# Side-chain changes in a minibinder against ribosomal protein uS11

A tryptophan on a strand of bacterial uS11, a protein of the small ribosomal subunit, presents a broad aromatic ring among smaller hydrophobic and polar side chains. A helical minibinder of 80 residues is modelled against this surface.

Target sequence: MATKKTTKTSAKQTFQPIPNIRLSVSSSFNNTIITANALPSGKVISWTSSGQSGFKGTKKGTPYAATTAMKLLLEKLEPYKPETAEVTVSGAGNGRDAALRAIIGSGIKVLSVRDITPLPHNGTRAKKARRV

Starting binder sequence: SNGMLMITQELARGFEAGEFPEILLTAQDLRDFHDTFADVLDEVEAELRNPSPDDRPYLLRERAATRRILRHVRRMMAQQ

All structures and binding effects described here are computed predictions, not measurements.

At the start, binder helix 3 covers that tryptophan, Trp47, along with target Ile33. Helix 2 lies against target Lys43, Val44 and Ile45, while helix 1 crosses the strands carrying Ser26, Thr35 and Ile116. Each variant is made from the current lead, the best design so far.

## E22P

Binder Glu22, in helix 2, forms a salt bridge with target Lys43. Against the starting design, E22P likely loses on binding. No reliable bound arrangement emerges. Proline removes both the charge and a backbone hydrogen-bond donor, so it may cost the salt bridge and disturb the helix.

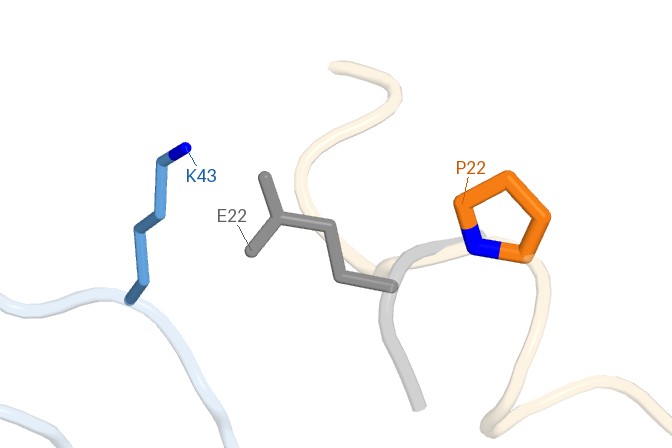
E22P near target Lys43, with the variant laid onto the earlier pose; close-ups show the old side chain in gray, the new in orange and target residues in blue. Only one of the repeated predictions is pictured each time, with dashes for its possible hydrogen bonds; the text counts only contacts that most of the models share.

## E22Y

The same glutamate, partner of target Lys43, becomes tyrosine. For binding, E22Y is predicted to be harmful. Again the binder cannot be placed with confidence. Tyrosine fits a helix more easily than proline, so the missing negative charge is the simplest explanation for both results. Glu22 stays.

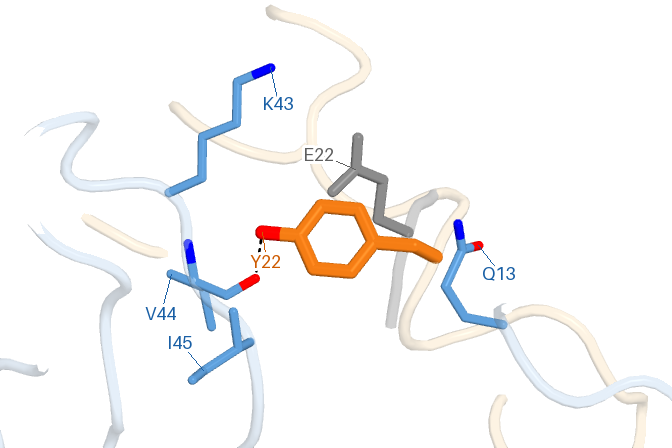
E22Y with target Gln13, Lys43, Val44 and Ile45.

## L25R

Binder Leu25 sits in the loop between helices 2 and 3 and has no consistent target partner. Following L25R, the binder is expected to bind more strongly, and this variant becomes the current lead. Arg25 finds no regular partner either. The binder shifts on the target, but the contacts do not explain the gain.

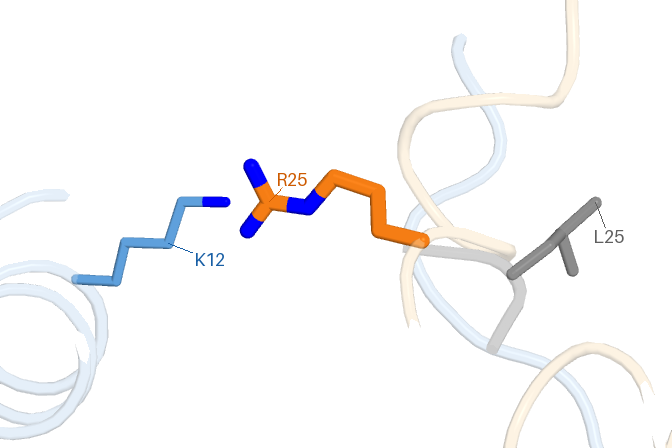
L25R with target Lys12.

## D39Y/V40Q

In helix 3, binder Asp39 makes a salt bridge with target Lys60, and Val40 grazes target Asn31 and Ile33. Against the current lead, D39Y/V40Q likely loses by a wide margin. Tyr39 rests against target Asn30, Gln40 only brushes Ile33, and binder Thr36 loses its packing against target Ser49. The broken charge pair is a plausible cause, though the polar glutamine may contribute.

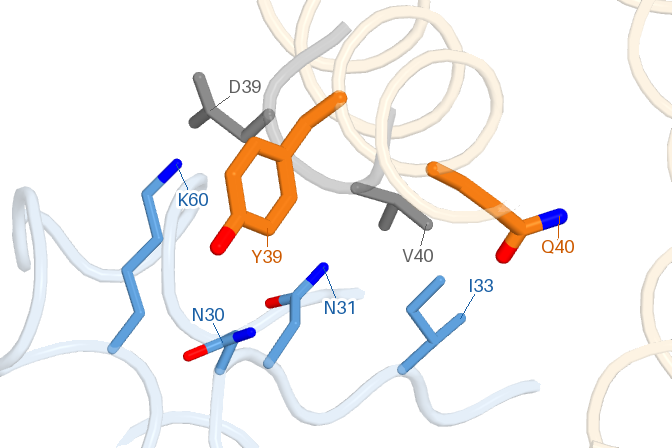
D39Y/V40Q with target Asn30, Asn31, Ile33 and Lys60.

## D29M/E43R

Binder Asp29 lightly contacts target Trp47, while Glu43, further along helix 3, lies against target Asn30 and hydrogen-bonds to it. D29M/E43R is predicted to be very harmful to binding. The model yields no dependable complex. Removing two acids and adding a base may suit this helix poorly, given the nearby target Lys60, but neither change is tested alone.

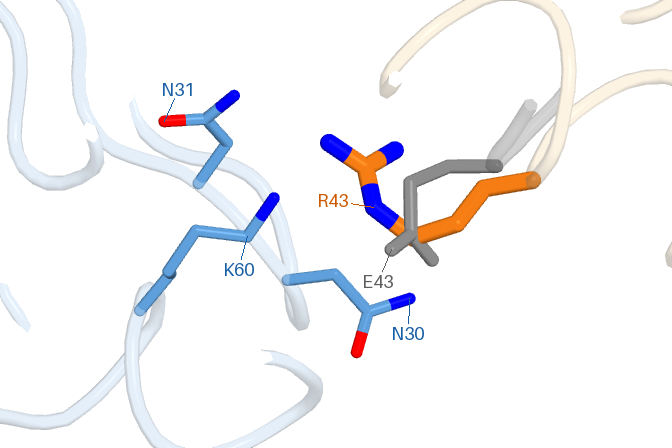
E43R with target Asn30, Asn31 and Lys60, the variant laid onto the earlier pose.

## T36F

Binder Thr36, in helix 3, nestles against target Ile33, Trp47 and Ser49, with a hydrogen bond to the serine. Following T36F, predicted binding is far weaker. There is no trustworthy pose to inspect. A phenyl ring probably overfills the space that holds the small threonine, and it has no hydroxyl to offer.

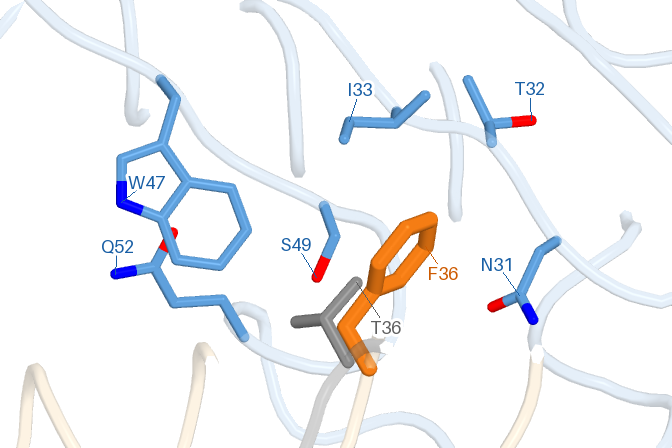
T36F among target Asn31, Thr32, Ile33, Trp47, Ser49 and Gln52.

## D29E/R71A

Binder Asp29, at the fringe of target Trp47, grows by one carbon, while Arg71 in helix 4, without a regular target contact, becomes alanine. Against the current lead, D29E/R71A likely ties on binding and is not kept. Glu29 hydrogen-bonds to target Trp47 and Gln52 and forms a salt bridge with Lys76. Such polar contacts may only just repay the cost of displacing water, or R71A may offset them.

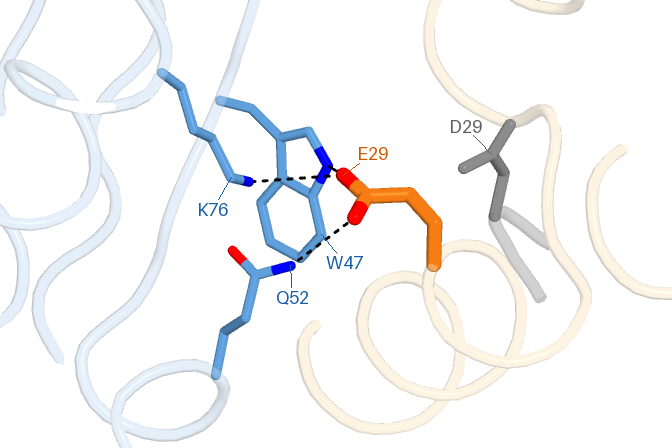
D29E with target Trp47, Gln52 and Lys76.

## F33I/E43D

In helix 3, binder Phe33 lies against target Trp47, and Glu43 hydrogen-bonds to target Asn30. For binding, F33I/E43D is computed to be severely harmful. Binder Ile33 still meets the tryptophan, but Asp43 scarcely reaches Asn30. The pose moves, and binder Ile23 parts from target Ile45. Either the missing ring or the shorter acid could be responsible.

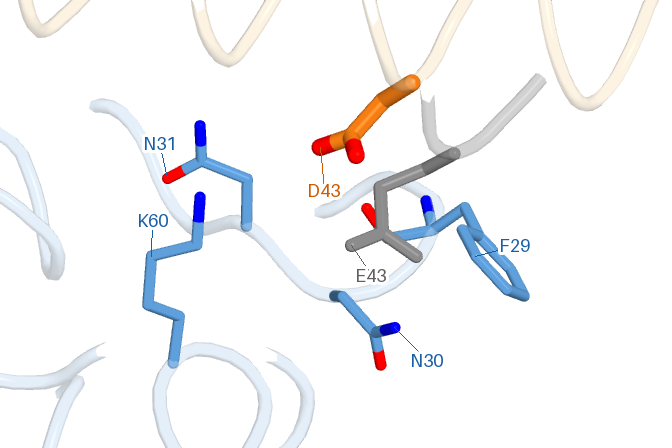
E43D with target Phe29, Asn30, Asn31 and Lys60.

## E10N/Y58R

Binder Glu10 in helix 1 pairs with target Arg22 in the starting design but has no stable partner in the current lead. Tyr58 in helix 4 has none either. Following E10N/Y58R, the binder is expected to bind more strongly, and both changes carry forward.

Asn10 hydrogen-bonds to target Asn37, and the binder settles into a new position. Its Ser1 now hydrogen-bonds to target Ser90, its Met6 meets Thr88 and its Phe37 reaches Trp47, while its Thr36 loses packing against Ser49. A short amide that both donates and accepts hydrogen bonds may favor this seating, although Arg58 could share the credit.

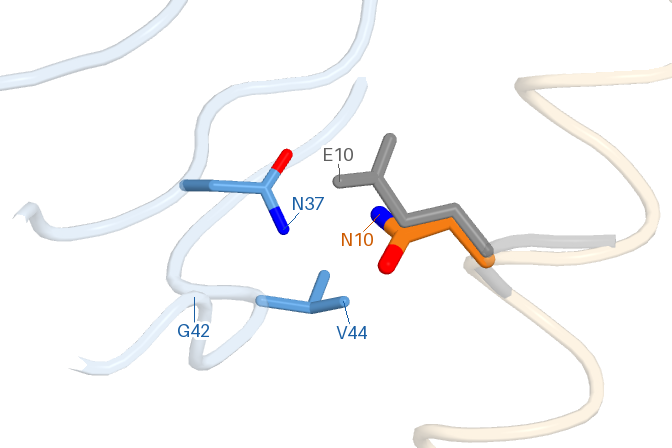
E10N with target Asn37, Gly42 and Val44, the old binder laid onto the new pose.

## L24M

Binder Leu24, in the loop after helix 2, only skims target Trp47. Against the current lead, L24M likely loses on binding. Met24 holds no lasting target contact. Binder Thr36 regains target Ser49, but binder Ser1, Ile23 and Phe37 lose their respective contacts with Ser90, Val44 and Trp47. Leucine may therefore help indirectly, by bracing the helices.

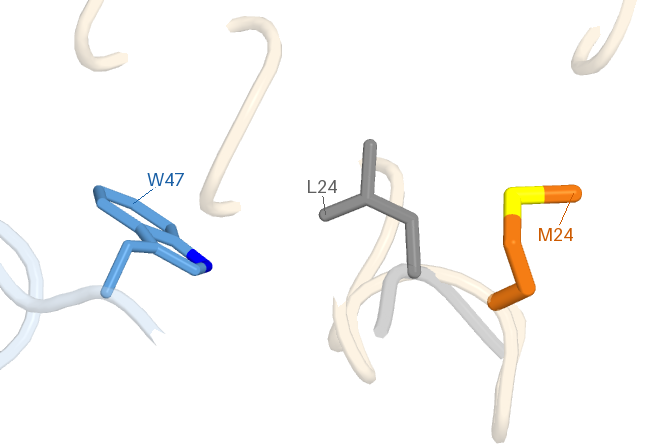
L24M with target Trp47.

## I23F/F33I

Binder Ile23 in helix 2 touches target Val44 and Ile45, and binder Phe33 touches Trp47. Exchanging their side chains is predicted to be harmful to binding. Phe23 spreads across target Val44, Ile45, Ser46 and Trp47, while binder Ile33 remains against the tryptophan. Touching more residues need not mean a better fit, and a ring at position 23 apparently does not make up for the one removed.

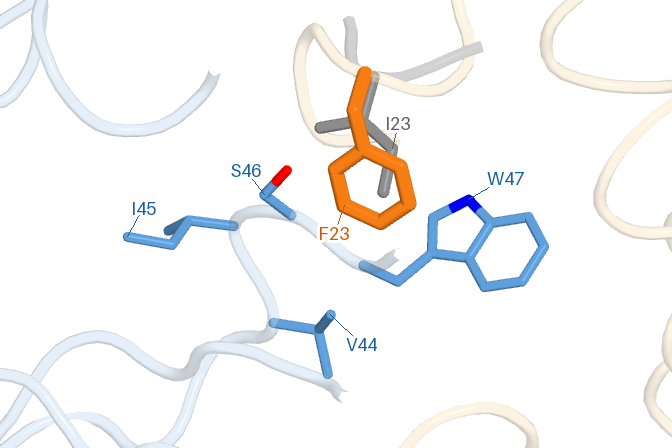
I23F with target Val44, Ile45, Ser46 and Trp47.

## G3V/I7V

In helix 1, the backbone of binder Gly3 hydrogen-bonds to target Ser90, and Ile7 covers target Ser24, Ser26 and Thr35. Following G3V/I7V, modelled binding is weaker. Val3 contacts target Ser26, Thr88, Val89, Ser90 and Ile116 but lacks the hydrogen bond. Val7 hardly reaches Ser24 and Thr35, and binder Phe37 leaves Trp47. Added bulk at position 3 may prop the helix away just as position 7 loses reach.

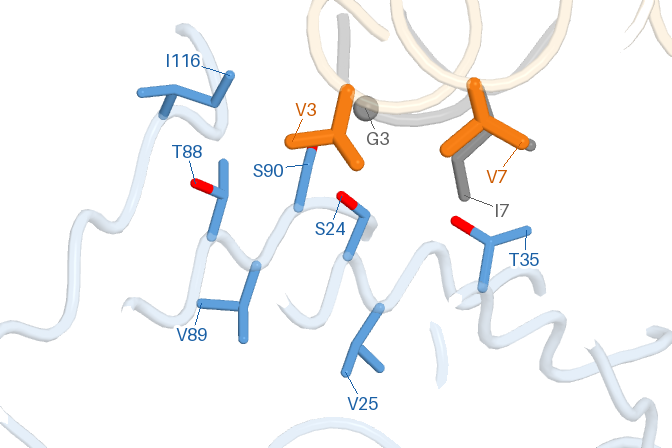
G3V/I7V with target Ser24, Val25, Thr35, Thr88, Val89, Ser90 and Ile116.

## F33M/A64R

Binder Phe33, against target Trp47, becomes methionine, and Ala64 in helix 4, with no persistent target contact, becomes arginine. F33M/A64R likely ties with the current lead on binding, so the lead stands. Met33 keeps the tryptophan contact, and Arg64 gains no partner. Methionine's flexible chain and polarizable sulfur often suit aromatic rings, which may let it substitute here.

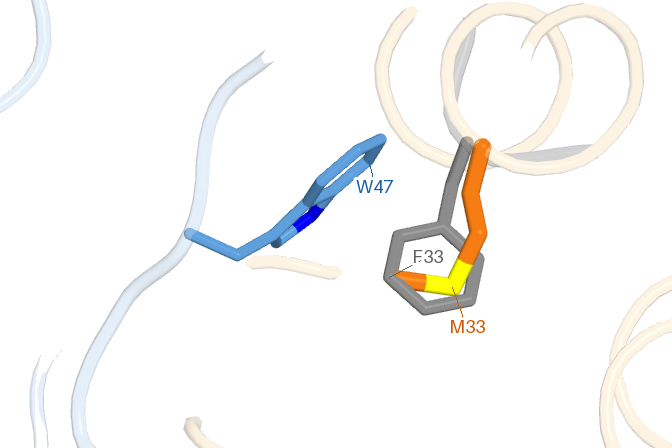
F33M with target Trp47.

## I7E/F33K

Charges replace binder Ile7, over target Ser24, Ser26 and Thr35, and binder Phe33, beside Trp47. For binding, I7E/F33K is predicted to be highly damaging. The binder's placement becomes uncertain. Burying an unpaired charge is costly, and either change could incur that penalty while removing nonpolar packing.

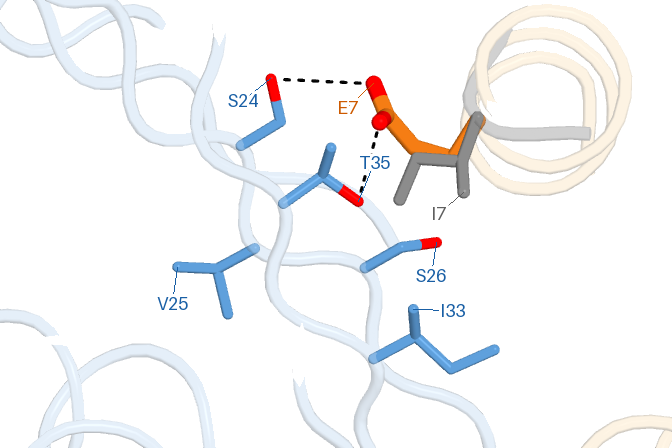
I7E with target Ser24, Val25, Ser26, Ile33 and Thr35.

## F20M/D32G

Binder Phe20 in helix 2 makes only glancing contact with target Val44, and Asp32 in helix 3 leans on target Gln52. Following F20M/D32G, the binder is expected to bind far more strongly, and this variant becomes the current lead.

Met20 now sits against Val44, which binder Leu11 no longer contacts, and Gly32 just brushes Trp47 and Gln52. Methionine may adapt to the valine better than a rigid ring does. Removing an acid near the tryptophan could also help, and this variant cannot separate the two effects.

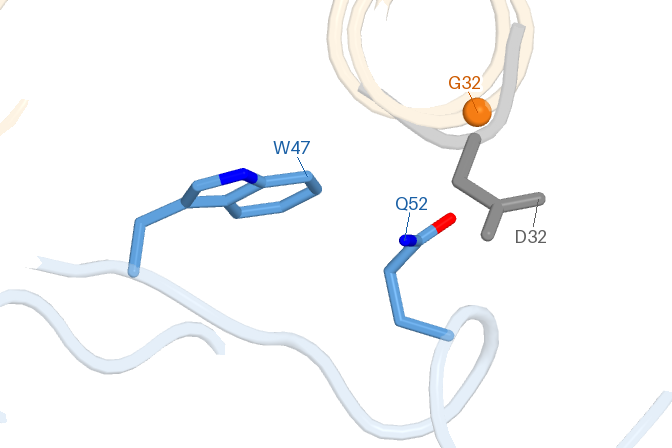
D32G with target Trp47 and Gln52.

## F33V

Here binder Phe33, the neighbor of target Trp47, changes alone. Against the current lead, F33V likely loses heavily on binding. Val33 still touches the tryptophan, binder Ile23 now joins it, and Thr36 regains target Ser49. However, binder Ser1, Met6 and Arg13 lose their respective contacts with target Ser26, Thr88 and Gly42. A short, beta-branched side chain seems to seat helix 3 differently, with effects reaching helix 1.

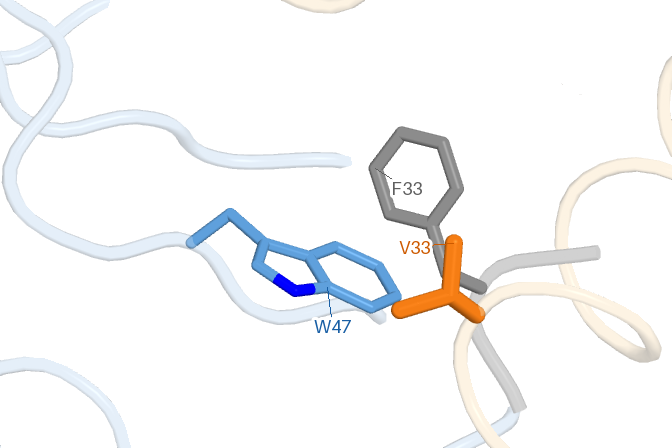
F33V with target Trp47.

## R13L/F33V

Binder Arg13 in helix 1 hydrogen-bonds to the backbone of target Gly42. It becomes leucine, while valine again replaces Phe33 at target Trp47. R13L/F33V is computed to be very harmful to binding, and no convincing complex results. Leucine's side chain cannot make that hydrogen bond, but F33V alone is costly enough to leave the role of Arg13 unclear.

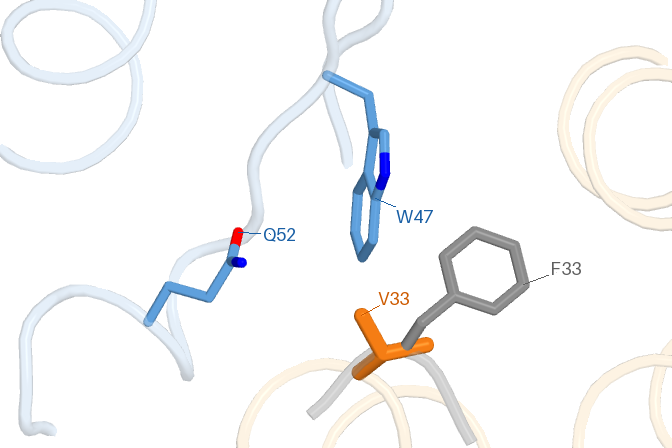
F33V with target Trp47 and Gln52.

## G32D/F33M

Binder Gly32, marginally in contact with target Trp47 and Gln52, returns to aspartate, and Phe33, against Trp47, becomes methionine. Following G32D/F33M, the binder is predicted to bind about as strongly as before, and the lead is unchanged. Asp32 rests on Gln52 again, and Met33 holds the tryptophan. Since F33M also appears in an earlier tie, glycine seems dispensable. That points to Met20 as the likelier source of the F20M/D32G gain, without proving it.

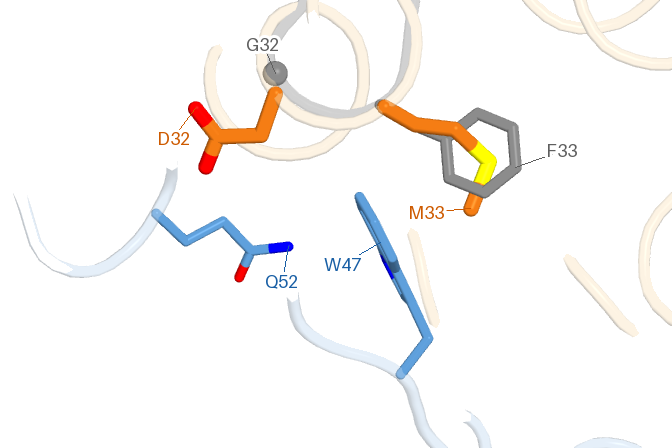
G32D/F33M with target Trp47 and Gln52.

## The final design

The best design is the F20M/D32G variant, which carries E10N/F20M/L25R/D32G/Y58R relative to the start. Its predicted binding is far better than the starting design's, and its interface is modelled with confidence.

Final binder sequence: SNGMLMITQNLARGFEAGEMPEILRTAQDLRGFHDTFADVLDEVEAELRNPSPDDRPRLLRERAATRRILRHVRRMMAQQ

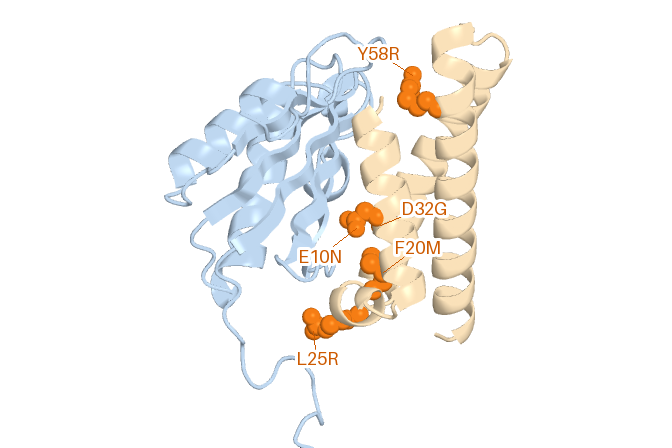
The whole final complex, with the target pale blue, the binder pale orange and side chains that differ from the start as orange spheres.

## What this target wants from a binder

The predictions favor a closely fitted, mostly hydrophobic cover over target Trp47 and Ile33, supplied by binder Phe33, Thr36 and Phe37. Binder position 33 does best with phenylalanine or methionine. Valine alone is very costly there, and every variant containing isoleucine or lysine there also loses. Position 36 favors small threonine over a bulky ring.

Along target Val44 and Ile45, the favored arrangement has binder Met20 and Ile23, with Leu24 apparently in support. In helix 1, it has tiny Gly3, nonpolar Ile7, and Asn10 hydrogen-bonding to target Asn37, although these helix 1 preferences and Met20 rest on paired changes. Binder Arg25 helps for reasons the contacts do not reveal, and position 32 appears to accept glycine or aspartate.

Around this core, the predictions favor keeping the binder's acids: Glu22 opposite target Lys43 and, less cleanly tested, Asp39 opposite Lys60 and Glu43 beside Asn30. They argue against breaking those salt bridges, putting charges at binder positions 7 and 33, or adding bulk merely to touch more of the target.